# Reshaping a minibinder against a bacterial amidase

The target is an N-acetylmuramoyl-L-alanine amidase from Bacillota, a type of enzyme that cleaves cell-wall peptidoglycan. The chain used here may be a single domain of it.

Target sequence: MLIEKKLIRYNYMKRQGQARPRYIVVHDTGNPNVGADAIAHYRYFNGGNRQASAHYFVDDKRIVETVETANASWHCGDGHGRYGITNSNSIGVEICINRDGNYESALENARKIVRFLMDFYNIPLDRVVRHFDASHKICPRSMSDNNWKKWWEFKASL

Starting minibinder, 92 residues: MIDLDRKLSRFRLLFRALRAAAGGDEAEAERLYRQLLREGADEEMLRQIFRFMRRRGRERGRILDEQEVKAEFNRFKEEYGAERAIRRWLEA

The site combines the target's N-terminal segment, Met1 to Lys5, with a helix carrying Phe116, Asp119, Phe120 and Tyr121. Polar target residues, including Arg20, Glu65 and Asn122, border it. The binder lays its own N-terminus alongside the target's and addresses the rest with helices 1, 4 and 5.

However plausible they look, all structures and binding effects here are computed rather than measured. Each trial mutates the binder and is compared with the current lead, initially the starting design.

## Trial 1: Ala71Gln

Ala71, on binder helix 4, only grazes target Asn122. The computed result for Ala71Gln is essentially unaltered binding.

Despite its longer reach, the glutamine makes no more of that contact. A salt bridge appears elsewhere, between binder Arg84 and target Glu68, without evident benefit. The starting design remains the current lead.

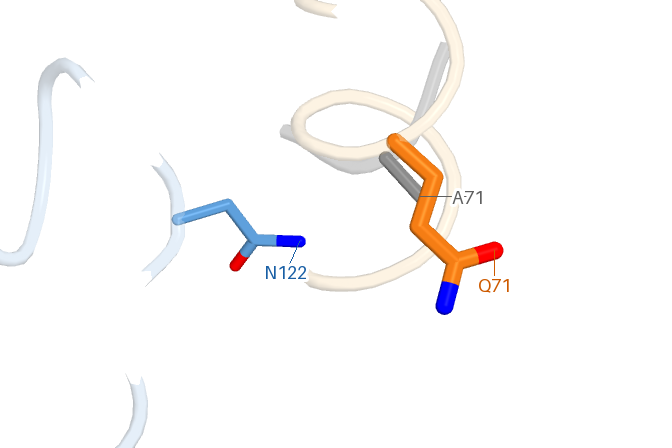
Ala71Gln beside target Asn122, with the old side chain in gray, the new one in orange and the target in blue. Each close-up shows one of several predicted models, with close polar atoms joined by dashes; the description keeps to bonds found in a majority of the models.

## Trial 2: Arg87Leu

Arg87, on binder helix 5, forms a salt bridge with target Glu65, hydrogen-bonds to Thr69 and rests against Phe120, with the target's positive Lys5 close by. For binding to the target, Arg87Leu is predicted to be beneficial.

The leucine gives up the polar contacts and lies against both target Phe116 and Phe120, while binder Arg84 pairs with target Glu68. Covering the rings and relieving the charge repulsion probably outweigh the lost bonds. This becomes the current lead.

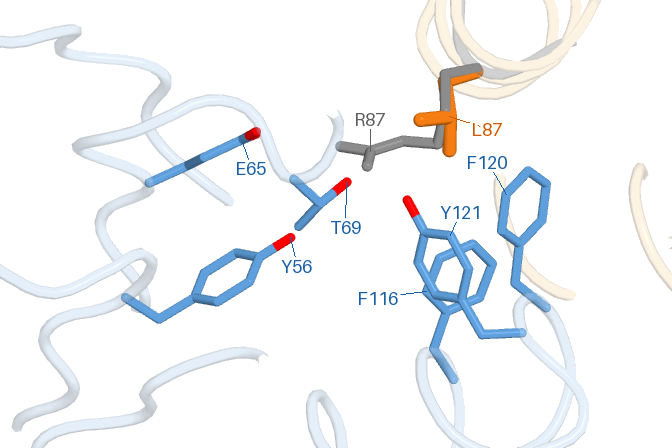
Arg87Leu among target Tyr56, Glu65, Thr69, Phe116, Phe120 and Tyr121.

## Trial 3: Asn74Gln

Asn74, on binder helix 4, hydrogen-bonds to the backbone of target Tyr121. I'd call Asn74Gln neutral for predicted binding.

One methylene longer, the glutamine loses that bond and merely brushes target Arg20, Phe120 and Tyr121. The bond seems dispensable in this setting, and the mutation is not kept.

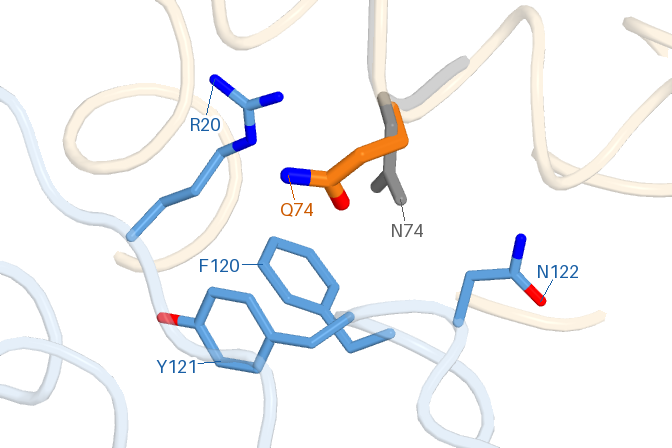
Asn74Gln with target Arg20, Phe120, Tyr121 and Asn122.

## Trial 4: Leu87Gly

Binder Leu87 sits against target Phe116 and Phe120. Binding is computed to be much weaker with Leu87Gly.

No reliable bound arrangement emerges, so there are no new contacts to inspect. Glycine removes the side chain and tends to destabilize helices, and either could be responsible. The current lead keeps its leucine.

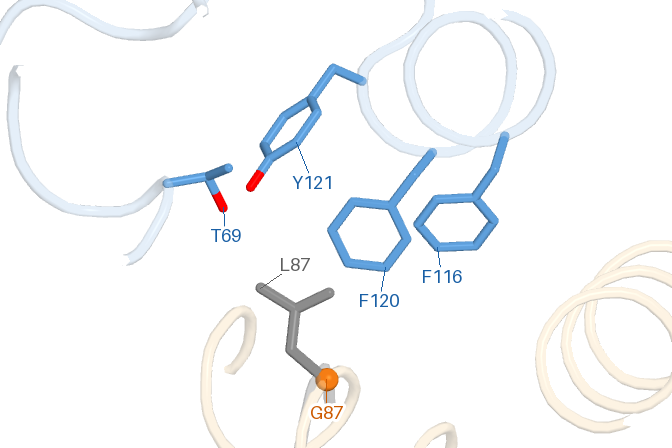
Leu87Gly with target Thr69, Phe116, Phe120 and Tyr121.

## Trial 5: Leu87Ser

Leu87Ser puts a small polar residue where the binder's leucine meets the two target phenylalanines. For modelled binding, the change is harmful.

The serine scarcely reaches target Phe120, and binder Glu78 loses its salt bridge to target Arg20. Taking arginine, glycine and serine together, I infer that this position prefers nonpolar bulk. Leucine stays.

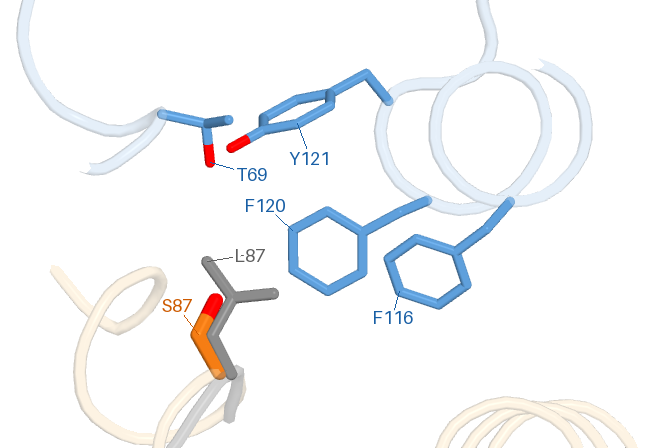
Leu87Ser with target Thr69, Phe116, Phe120 and Tyr121.

## Trial 6: Met1Asn + Glu83Ile

Binder Met1 lies against target Leu2 and Glu4. Glu83, on binder helix 5, contacts target Ala70, Phe120 and Tyr121, hydrogen-bonding to that tyrosine and pairing with target Arg20. On the prediction, I'd call this pair a heavy loser for binding.

The binder can no longer be placed with confidence. Isoleucine cannot reproduce the carboxylate's interactions, and asparagine offers less nonpolar surface than methionine, but the two effects cannot be separated here. Both mutations are dropped.

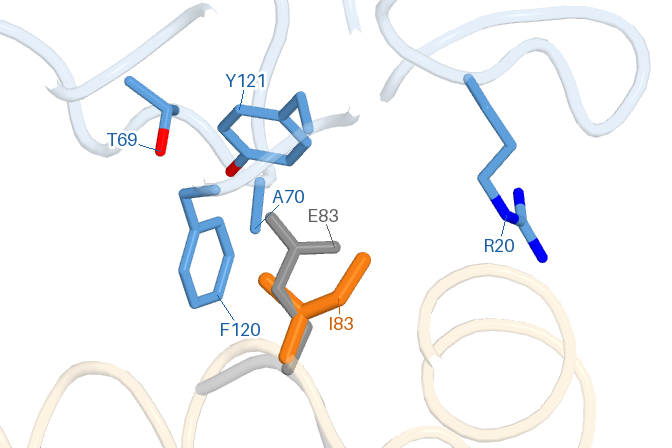
Glu83Ile with target Arg20, Thr69, Ala70, Phe120 and Tyr121.

## Trial 7: Arg84Pro

Arg84, on binder helix 5, reaches a target loop, pairing with Glu68, touching Ala70 and hydrogen-bonding to Asn71. The computed outcome for Arg84Pro is weaker binding.

Proline makes no lasting target contact. Binder Leu87 also comes off target Phe116, suggesting that proline disturbs the helix or its seating. A new hydrogen bond from binder Asp5 to the backbone of target Met1 apparently does not compensate, and the arginine is retained.

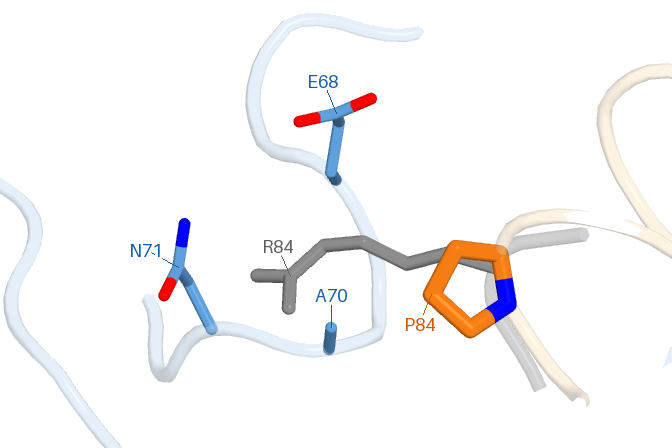
Arg84Pro with target Glu68, Ala70 and Asn71.

## Trial 8: Leu87Lys + Leu90Gln

These leucines sit a turn apart on binder helix 5, each touching target Phe116 and Phe120. For binding, Leu87Lys + Leu90Gln is predicted to be very harmful.

The geometry of the complex becomes uncertain. Burying a charge and an amide against the aromatic patch would probably cost too much in lost hydration, though neither mutation can be blamed individually. The current lead stands.

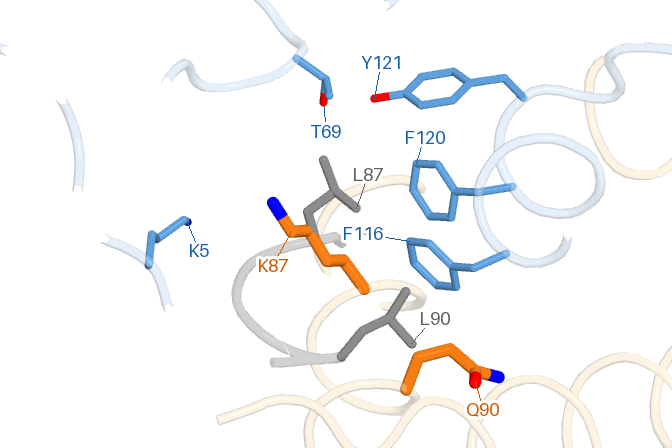
Leu87Lys + Leu90Gln with target Lys5, Thr69, Phe116, Phe120 and Tyr121.

## Trial 9: Lys7Met + Val69Thr

Lys7, on binder helix 1, leans on target Phe116, while Val69 on binder helix 4 has no persistent target contact. I'd call the pair a winner for predicted binding.

Binder Met7 keeps the ring contact, and Thr69 stays out of the interface. Binder Leu4 now also reaches target Phe116, and binder Asp5 hydrogen-bonds to the backbone of target Met1. An uncharged side chain beside the ring is an appealing explanation, but the threonine could contribute indirectly. Both mutations enter the current lead.

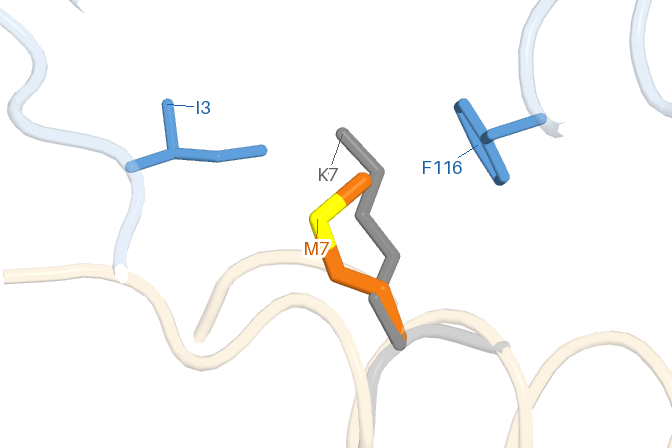
Lys7Met with target Ile3 and Phe116.

## Trial 10: Met1Asn + Ile86Ala

Binder Met1 covers target Leu2 and Glu4, and Ile86 on binder helix 5 touches target Phe120. Met1Asn + Ile86Ala is computed to bind more weakly.

The asparagine only skims target Leu2, Ile3 and Glu4, while the alanine still meets Phe120. Among other shifts, hydrogen bonds from binder Gln67 to target Asn122 and from binder Asn74 to target Tyr121 disappear. Thinner packing at either mutated position could explain the decline. Neither change is kept.

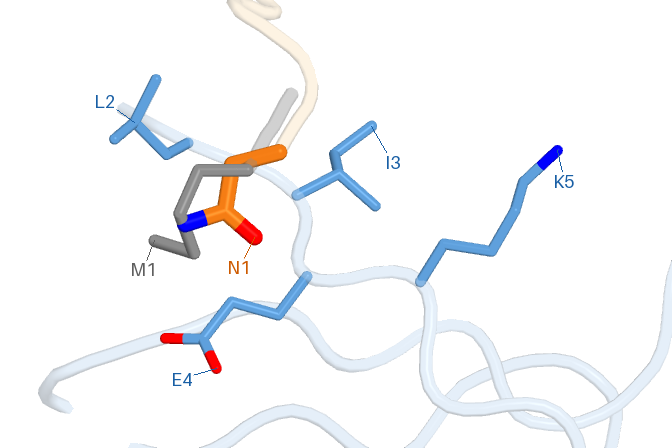
Met1Asn with target Leu2, Ile3, Glu4 and Lys5.

## Trial 11: Glu44Arg

Glu44, on binder helix 3, has no regular partner on the target. For predicted binding, Glu44Arg is inconsequential.

The arginine finds no partner either, which probably explains why reversing the charge matters so little. Binder Lys77 no longer sits close to target Arg20, to no apparent advantage. The current lead is unchanged.

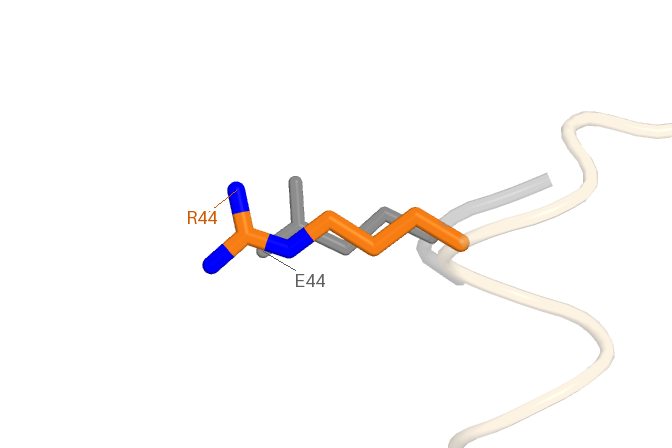
Glu44Arg, with no target residue near enough to be drawn.

## Trial 12: Ile2Asp + Asn74Tyr

Binder Ile2 makes a backbone-to-backbone hydrogen bond with target Ile3 and nestles against that residue and Lys5. Binder Asn74 bonds to the backbone of target Tyr121. I'd call this combination a loser by a wide margin for modelled binding.

The aspartate loses the backbone pairing and just brushes target Met1. Its neighbors shift too: binder Met1 leaves target Glu4, binder Leu4 leaves target Phe116, and binder Asp5 loses its hydrogen bond. The tyrosine bonds to the backbone of target Asp119 and touches Asn122, while binder Phe11 gains target Phe116. I suspect the disturbed N-terminus, although the tyrosine cannot be cleared. Both are discarded.

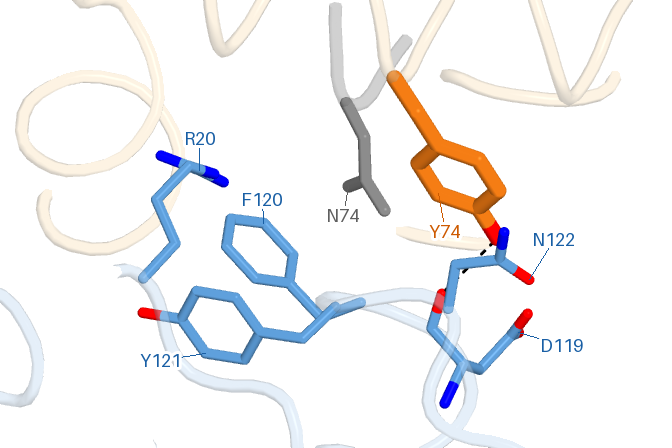
Asn74Tyr with target Arg20, Asp119, Phe120, Tyr121 and Asn122.

## Trial 13: Leu90Asp

Leu90, on binder helix 5, spans target Phe116 and Phe120. The computation gives far weaker binding for Leu90Asp.

It yields no trustworthy placement of the binder. A short, strongly hydrated carboxylate is presumably a poor substitute for leucine against two phenyl rings, and aspartate is also less comfortable in a helix. The leucine remains.

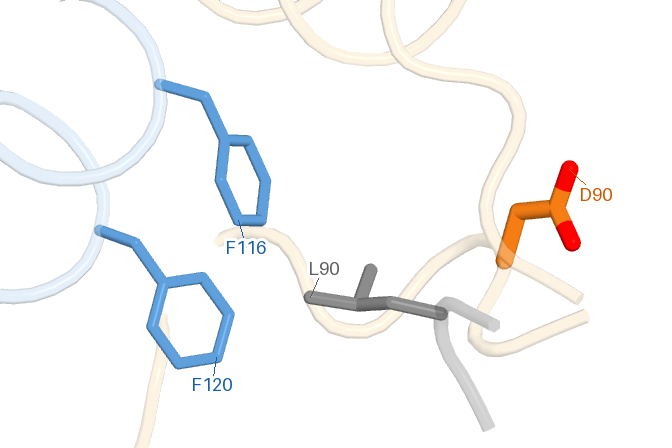
Leu90Asp with target Phe116 and Phe120.

## Trial 14: Asn74Gln + Ala92Ser

Binder Asn74 holds its hydrogen bond to the target Tyr121 backbone, while the binder's C-terminal Ala92 makes no stable target contact. For binding, Asn74Gln + Ala92Ser is expected to be beneficial.

This time the glutamine hydrogen-bonds to the backbone of target Phe120 and lies along Tyr121 and Asn122. The close approach of binder Lys77 to target Arg20 disappears, and the serine stays unengaged. Asn74Gln alone is neutral in trial 3, so the difference could lie in the serine or in the intervening Lys7Met + Val69Thr; the contacts do not say which. Both mutations are carried forward.

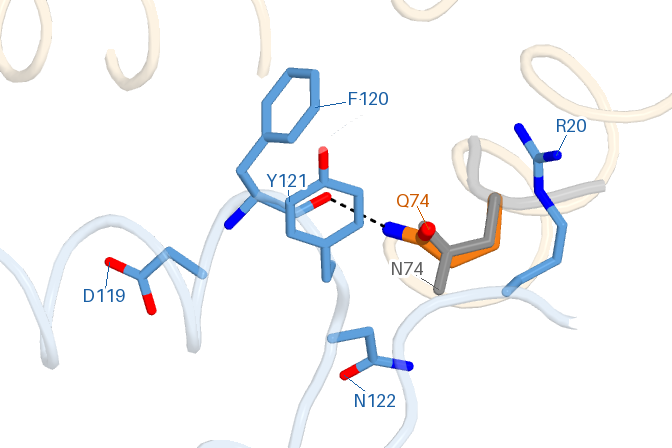
Asn74Gln with target Arg20, Asp119, Phe120, Tyr121 and Asn122.

## Trial 15: Leu8Met

Leu8, on binder helix 1, rests on target Phe116. I'd call Leu8Met a winner for computed binding.

The methionine keeps that contact, and binder Leu4 now reaches target Ile113 as well. A flexible, unbranched side chain may let helix 1 settle more snugly. This becomes the current lead.

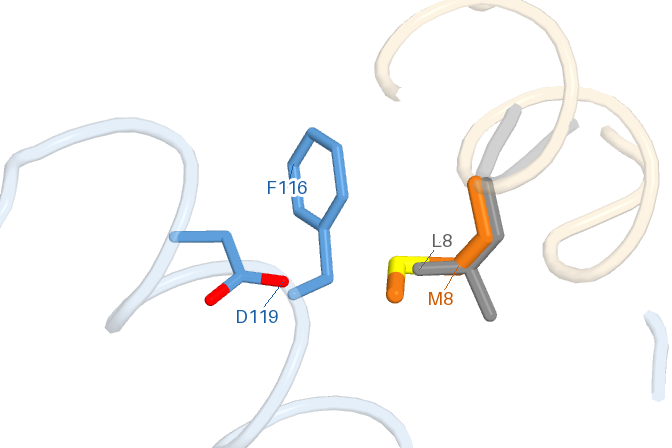
Leu8Met with target Phe116 and Asp119.

## The resulting design and what the target wants

The best design overall carries Lys7Met + Leu8Met + Val69Thr + Asn74Gln + Arg87Leu + Ala92Ser. Its interface is modelled with confidence, and it is predicted to bind far better than the starting design.

Final sequence: MIDLDRMMSRFRLLFRALRAAAGGDEAEAERLYRQLLREGADEEMLRQIFRFMRRRGRERGRILDEQETKAEFQRFKEEYGAERAILRWLES

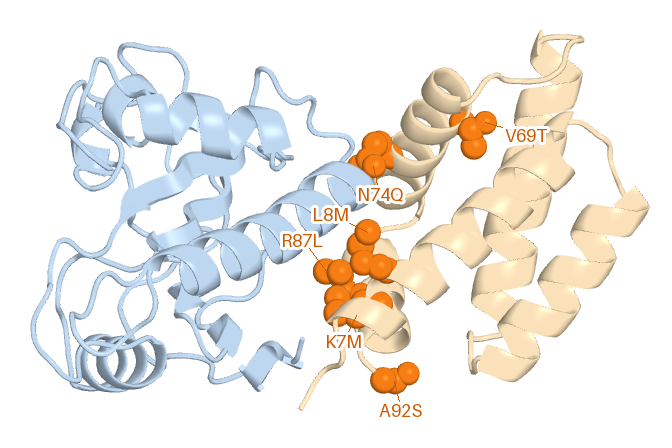
The whole final complex, with the target in pale blue, the binder in pale orange and the side chains that differ from the start as orange spheres.

Above all, the predictions favor nonpolar cover for target Phe116 and Phe120. Binder Leu87 and Leu90 span both rings. Binder Leu4, Met7 and Met8 surround the first, while Phe11, Phe73 and Ile86 meet the second. The favored designs also keep hydrophobic residues at binder positions 1 and 2, with backbone pairing to the target's N-terminus, though the evidence there comes only from double mutations.

Around this core, they retain polar side chains with enough reach: binder Gln74 and Lys77 to the target Phe120 backbone, binder Glu83 to target Tyr121, and binder Arg84 to target Glu68. The changes tried at binder positions 44 and 71 make little predicted difference. The predictions argue against small or charged residues at binder position 87, aspartate at 90 and proline at 84, and for an intact helix 5 presenting leucine-sized hydrophobic side chains to the two rings.